# Mutating a nanobody against a DUF2642 protein

A glutamine flanked by two glutamates sits on a strand of our target, a DUF2642 domain-containing protein from Bacillaceae. The binder is a 117-residue nanobody. All structures here are computer models, and their effects on binding are predicted, not measured.

Target sequence: MGRHVEKKHNISCKGDCLCRILKKYIQSVVTIRTKSGDILMGELQRVTKDCCVNIIEQEMVTPFVSDRLTVIRCEDIESFSVELSV

Starting nanobody: QVQLQESGGGLVQPGGSLRLSCAASGSVSNINYAGWYRQAPGKQREPVAISFSGGITQYAEPVKGRFTISRDNAQNKVYLQMNSLKPEDTAVYYCWLREGGKRDGSWGQGTQVTVSS

Predicted starting complex, target first:
């Protein structure tokens, strides 16, 4: 008995074109607009098999800059943008 | 290994202007964050301005409206235009950058800025 039928990781992300495209920009800075209206900006760390998006946000907190991991669901993304270098 | 070299520091009167430059060389990949920090005598190093990939910038409150950070990605240079300088801006200014996928940034050697009559 093999594990022929596993969790359908691709199926949970197949209907979500945004996260399929977003995977191309791992390690880039992305801007994400959520369906609730929040704007998130940070370095895309990964898109998980369960269609979660991990972003490392930067925040200037005197006297230093700190990192924050923010996780959102692909289904909560309205749109995203990435600056392309020439 | 990225090497950073600052230039443009010096002595200037209050109200004056300086433009700092930072040249990055070596094995440089995507620079997701670039910025300037400063350290005054007896104080901790503090952030001044951060430039994100994509053109978003953030500034420390004491320099908002007076300092402008900019980048030349083609030449791997980062600039800090400092206007309306005050004696309180006297410090060693350090260039800093962090590549995508890295946890730590790279630091420059620093350039002295002195604002005095």
């Amino acid at each position: 008995m093999g594990r022929h039928v596993e969790k359908k990781h691709n199926i949970s992300c197949k209907g979500d074109c945004l996260c399929r495209i977003l995977k191309k920009y791992i390690q880039s800075v992305v801007t994400i607009r959520t369906k609730s209206g929040d704007i998130l900006m940070g370095e895309l760390q990964r898109v998980t098999k369960d269609c979660c998006v991990n972003i490392i946000e930067q925040e200037m907190v005197t006297p230093f800059v700190s990192d924050r991991l923010t996780v959102i669901r692909c289904e909560d993304i309205e749109s995203f943008s990435v600056e392309l270098s020439v | 290994q990225v090497q950073l070299q600052e230039s443009g520091g010096g002595l200037v009167q209050p109200g004056g202007s300086l433009r700092l430059s930072c040249a990055a060389s070596g094995s440089v990949s995507n620079i997701n964050y670039a910025g300037w920090y400063r350290q005054a005598p007896g104080k901790q190093r503090e952030p001044v301005a951060i430039s994100f990939s994509g053109g978003i910038t953030q500034y420390a409150e004491p320099v908002k409206g007076r300092f402008t950070i900019s980048r030349d990605n083609a030449q791997n240079k980062v600039y800090l235009q400092m206007n309306s300088l005050k004696p309180e801006d006297t410090a060693v200014y350090y260039c800093w950058l962090r590549e995508g996928g890295k946890r730590d940034g790279s630091w420059g050697q620093g350039t002295q800025v002195t604002v005095s009559s």

Numbering runs sequentially along each chain, without an antibody scheme. Residues belong to the binder unless marked as the target's. The starting design, our first running best, has no reliable pose.

## N30R and Y33F

Could N30R and Y33F, both in CDR1, boost binding?

Result: Yes, they likely do, and this mutant becomes the running best. A pose emerges in which Arg30 hydrogen-bonds to target Ser28 and Phe33 rests against target Glu43 and Gln58. Arginine's reach or the loss of the tyrosine hydroxyl could be responsible.

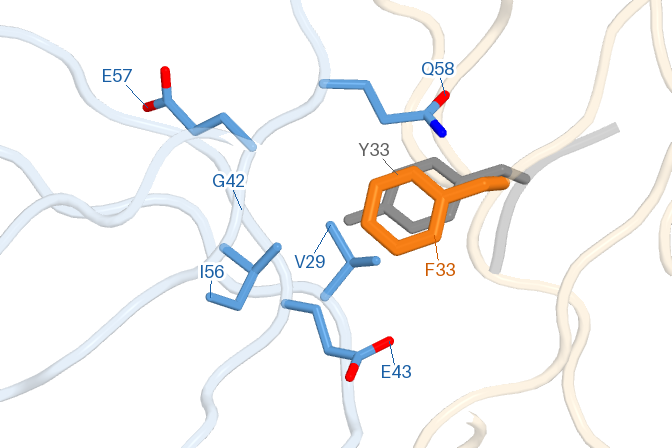
Y33F near target Glu43 and Gln58, with the old side chain gray, the new one orange and target residues blue. In every panel, a dashed line is a polar contact in that particular model; the text counts only contacts that most of the models share.

## F33Y and Y59E

Would F33Y with Y59E, in CDR2, compromise the binder's hold?

Result: Yes, it likely would. Tyr33 gains hydrogen bonds to the backbone of target Glu43 and Ile56, but Arg30 loses its bond to target Ser28. Position 59 only grazes target Met60 either way. New hydrogen bonds need not repay the cost of taking a hydroxyl out of water.

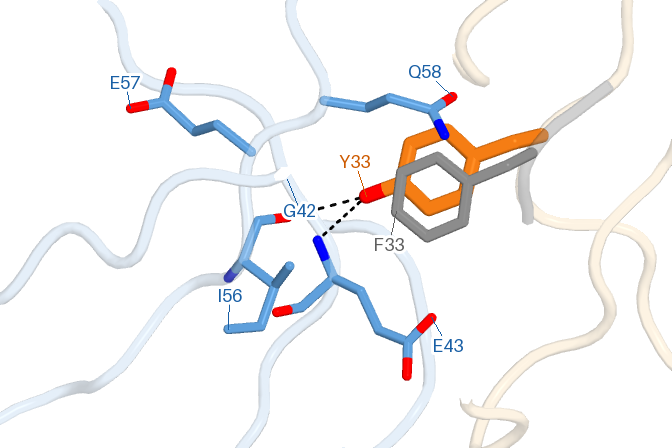
F33Y near target Glu43, Ile56 and Gln58.

## S53L, R98H and G101T

Would swapping in S53L (CDR2), R98H and G101T (both CDR3) improve our hit?

Result: No, a large setback is predicted, with no reliable pose. Previously, Ser53 lay against target Val29, Arg98 formed a salt bridge with target Asp67, and Gly101's backbone bonded to target Glu43. Larger side chains at 53 or 101 may not fit.

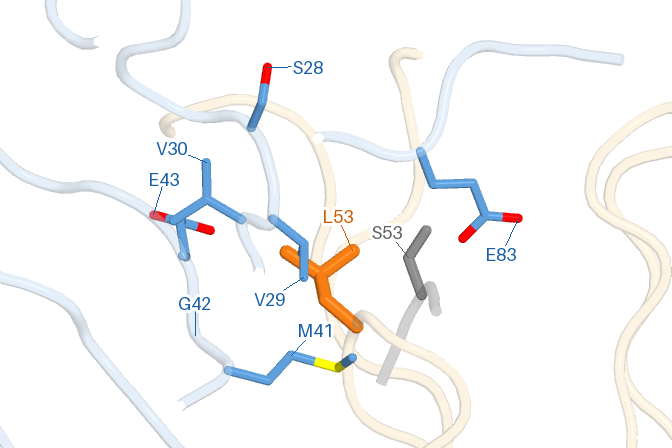
S53L, laid onto the earlier pose, near target Val29 and Met41.

## F33Y, S53T and G100L

Could F33Y, S53T and G100L strengthen binding?

Result: No, binding likely falls sharply, and the pose becomes uncertain. The mutations alter Phe33 and Ser53, both resting on the target, and put a bulky leucine where CDR3's Gly100 skimmed target Gln27 and Glu43. Crowding is one possible cause.

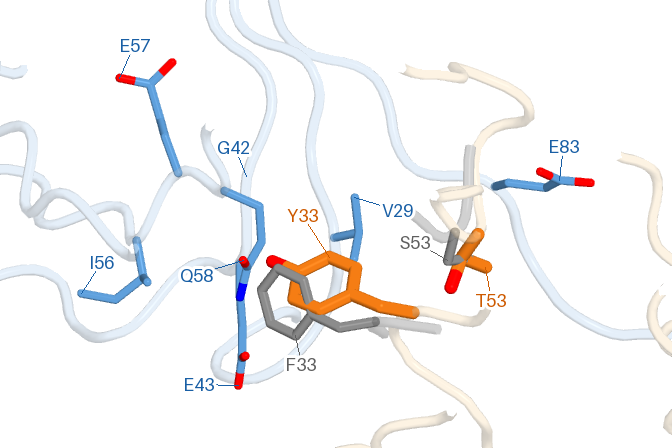
F33Y and S53T near target Val29, Glu43 and Gln58.

## F52Y, R98N and G105K

Would F52Y in CDR2, with R98N and G105K in CDR3, loosen the hold?

Result: Unlikely; it probably tightens greatly, and all three are carried forward. Tyr52 keeps the ring's contact with target Met41 and adds a hydrogen bond to target Gln58's backbone. Asn98 trades the salt bridge for a bond to that same glutamine. Lys105 reaches target Val65, whose backbone now bonds to framework Tyr37. The gain may be shared among these contacts.

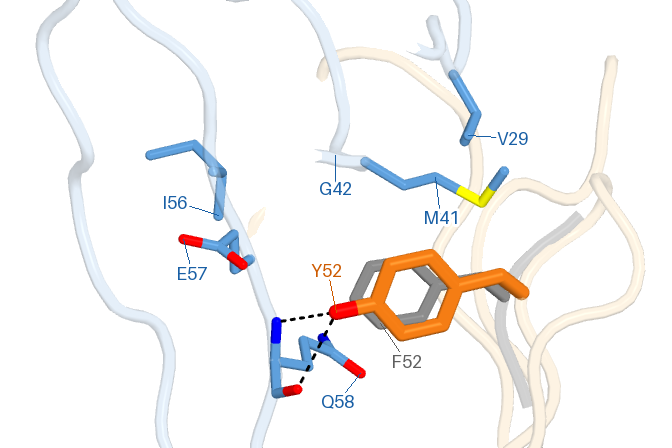
F52Y near target Met41, Glu57 and Gln58.

## R30N, F33T and Q58F

Would switching to R30N, F33T and Q58F be an improvement?

Result: No, the model predicts a major setback and finds no convincing pose. Arg30 was only brushing the target, but Thr33 gives up a packing ring. Phenylalanine's side chain also cannot reproduce the hydrogen bond from the binder's Gln58, in CDR2, to the backbone of the target's Gln58.

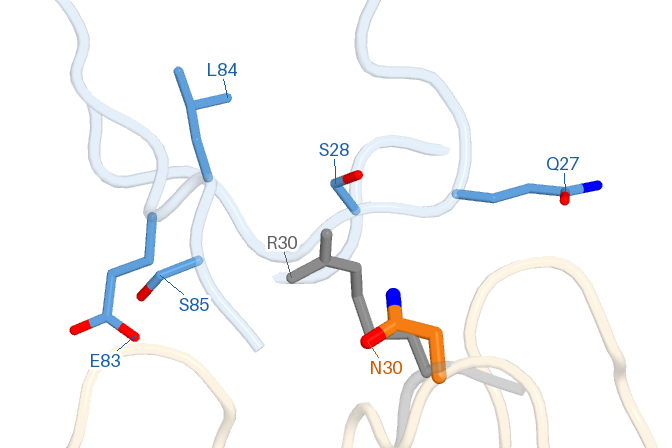
R30N, laid onto the earlier pose, near target Ser28, Glu83 and Ser85.

## S53V, G54N, Y59F and G100A

Could S53V, G54N, Y59F and G100A raise affinity?

Result: Yes, they likely do, giving a new running best. Val53 meets target Val29 as serine did, but with a nonpolar side chain. Ala100 settles against target Gln27, which glycine only skimmed. Asn54 and Phe59 make glancing contacts. Small additions of carbon may fill gaps here.

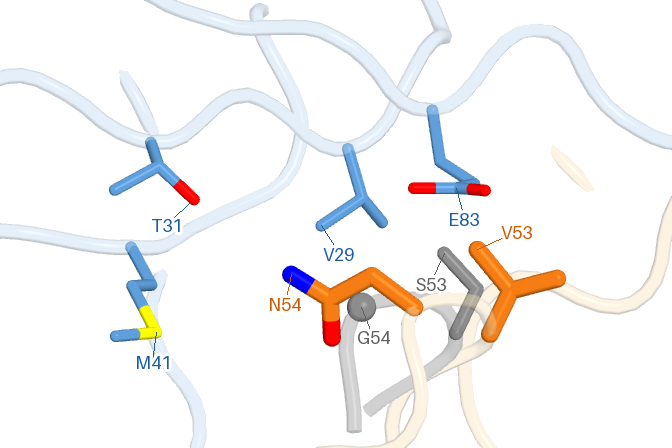
G54N and S53V near target Val29, Thr31, Met41 and Glu83.

## Y52D, N54F, E99K and A100V

Would Y52D, N54F, E99K and A100V weaken the grip?

Result: Yes, probably severely, and no trustworthy pose remains. Asp52 puts a charge where a ring covered the greasy target Met41. Positions 54 and 100 gain bulk, and 99, beside target Glu43, reverses charge. Any of these could contribute.

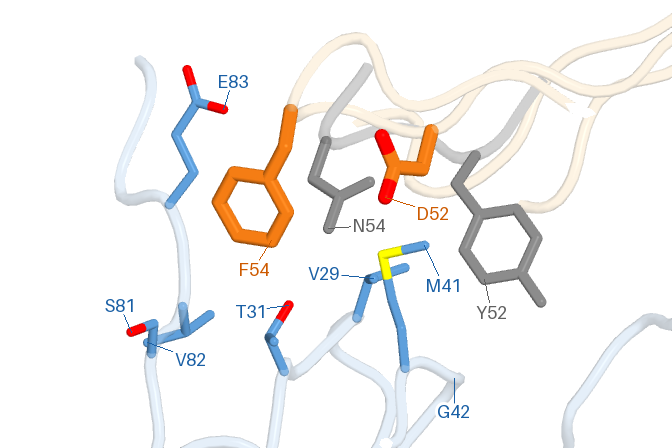
Y52D and N54F near target Val29, Met41 and Glu83.

## N32Y and I56Y

Would trading the running best for N32Y (CDR1) and I56Y (CDR2) help?

Result: No, a large setback is expected. Tyr32 spreads over more of the target but loses asparagine's hydrogen bond to target Glu43. Tyr56 meets target Met41 as isoleucine did. Trp96 and Asn98 both lose target Gln58, suggesting that the rings shift the binder.

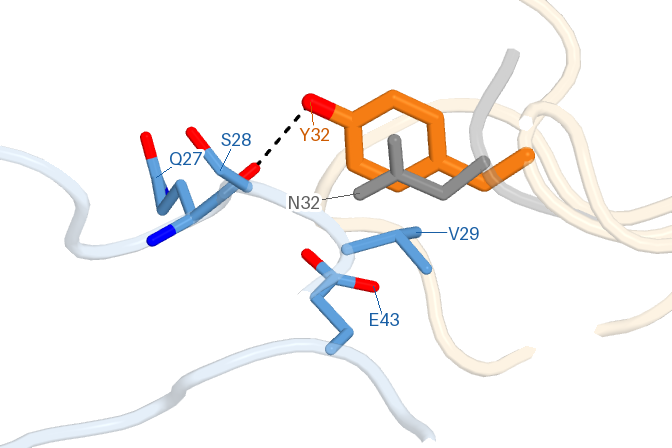
N32Y near target Gln27, Ser28, Val29 and Glu43.

## Y52R and E99T

Could Y52R and E99T boost binding?

Result: No, they likely reduce it greatly. Arg52 keeps tyrosine's contacts with target Met41 and Gln58, and position 99 stays peripheral, so the direct contacts explain little. Nearby, Ile50 comes away from target Gln58 and Glu59.

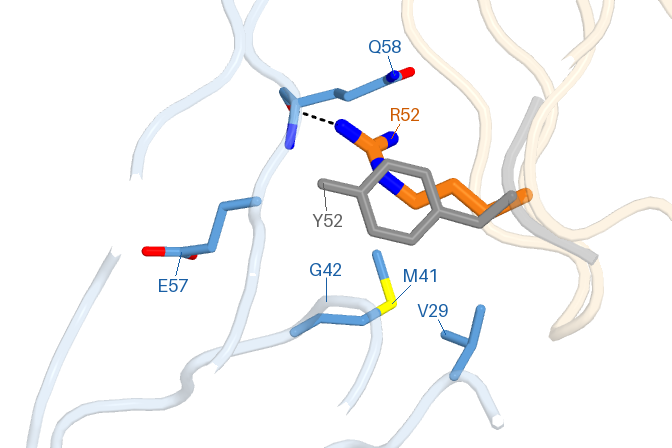
Y52R near target Met41 and Gln58.

## R30N, Y52F and A100G

Would R30N, Y52F and A100G compromise the hold?

Result: Yes, likely by a wide margin. Asn30 loses Arg30's current bond to target Gln27's backbone, and Gly100 only brushes that residue. Phe52 still covers target Met41 but lacks the hydroxyl to bond to target Gln58. Each reversion removes a contact, so none can be singled out.

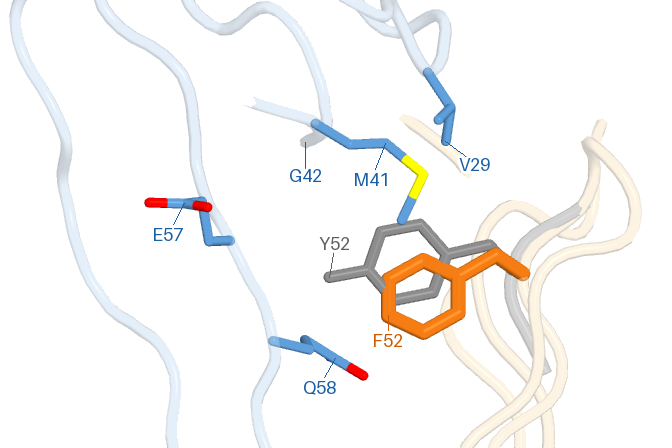
Y52F near target Met41 and Gln58.

## V53I, E99K and G101H

Would moving to V53I, E99K and G101H improve our hit?

Result: No, it is predicted to be much worse. Ile53 adds target Val86 to its contact with target Val29, but Lys99 and His101 make no lasting contact. The bonds from Gly101 to target Glu43 and from Tyr52 to target Gln58 disappear. Glycine may permit a loop shape that histidine disfavors.

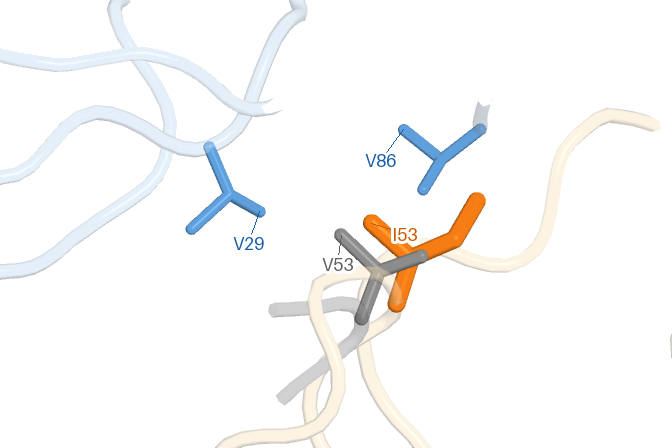
V53I near target Val29 and Val86.

## F33M and F59Q

Could F33M and F59Q strengthen binding?

Result: No, they likely weaken it substantially. Met33 keeps target Gln58 but loses target Glu43, while position 59 still only grazes target Met60. Tyr52 and the binder's Gln58 both lose their bonds to target Gln58's backbone. A rigid ring at 33 may help align them.

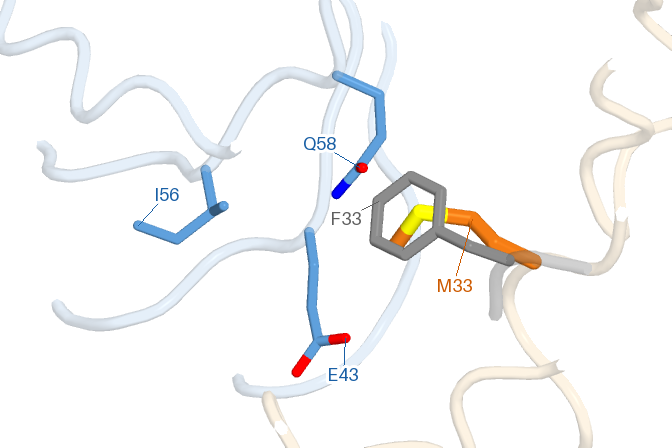
F33M near target Glu43 and Gln58.

## F33P, Y52W and G101L

Would F33P, Y52W and G101L loosen the grip?

Result: Yes, probably drastically, leaving no dependable pose. Proline removes the aromatic ring against target Glu43 and Gln58, tryptophan lacks Tyr52's hydroxyl, and leucine restricts the backbone where Gly101 bonded to target Glu43.

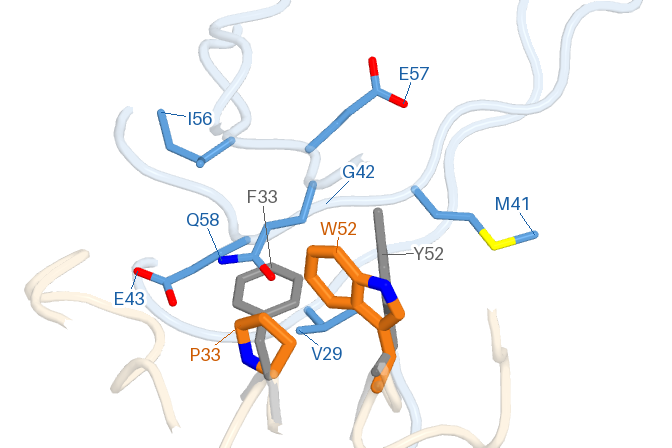
Y52W and F33P, laid onto the earlier pose, near target Met41, Glu43 and Gln58.

## Y52T, W96N and K105Q

Would swapping in Y52T, W96N and K105Q be an improvement?

Result: No, a steep drop in binding is predicted. Thr52 only skims target Met41 and loses the bond to target Gln58. In CDR3, Asn96 abandons tryptophan's contacts with target Gln58 and Val65, and Gln105 also loses that valine. The shorter side chains apparently leave this surface uncovered.

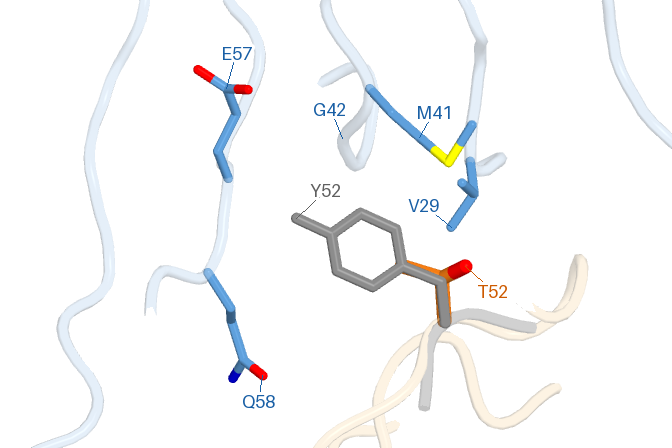
Y52T near target Val29, Met41 and Gln58.

## R30S, F33Y and A100P

Could R30S, F33Y and A100P raise affinity?

Result: No, they likely lower it considerably. Ser30 loses the bond to target Gln27, and Pro100 only brushes that residue. Tyr33 again bonds to the backbone of target Glu43 and Ile56, evidently without offsetting the losses.

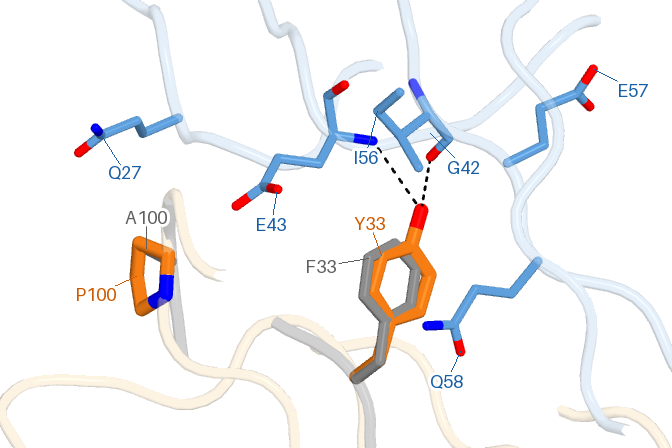
F33Y and A100P near target Gln27, Glu43, Ile56 and Gln58.

## What this target wants

The overall best carries N30R, Y33F, F52Y, S53V, G54N, Y59F, R98N, G100A and G105K. It has a confidently modelled interface and is predicted to bind far better than the start.

Final nanobody: QVQLQESGGGLVQPGGSLRLSCAASGSVSRINFAGWYRQAPGKQREPVAISYVNGITQFAEPVKGRFTISRDNAQNKVYLQMNSLKPEDTAVYYCWLNEAGKRDKSWGQGTQVTVSS

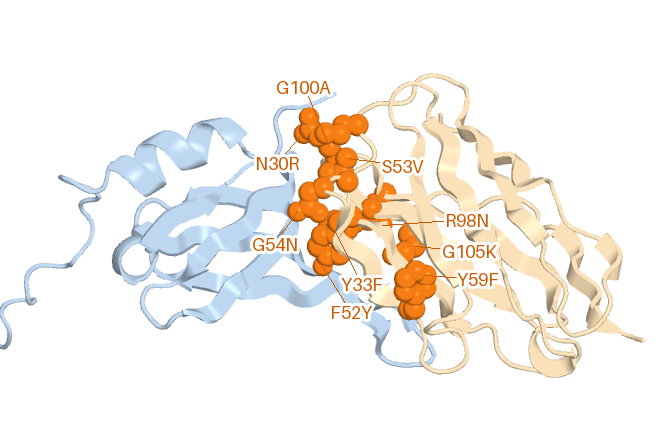
The final complex, with the target pale blue, the binder pale orange and side chains that differ from the start as orange spheres.

Mutations always came in groups, so preferences at single positions are inferences. The predictions favor surrounding target Gln58 with packing from Phe33, Ile50 and Trp96, and hydrogen bonds from Tyr52, Asn98 and the binder's Gln58.

They also favor nonpolar cover: Tyr52 and Ile56 on target Met41, Val53 on target Val29, and framework Tyr37 and Pro47 on target Phe64 and Val65. Target Gln27 suits a long hydrogen-bond donor at 30 and a small alanine at 100. Target Glu43 takes bonds from Asn32 and Gly101, and target Asp67 pairs with Arg103.

The predictions argue against replacing Phe33, Tyr52 or Gly101, shrinking Trp96, or adding bulk at 32, 56 or 100. Avoid new contacts that come at the expense of those around target Gln58.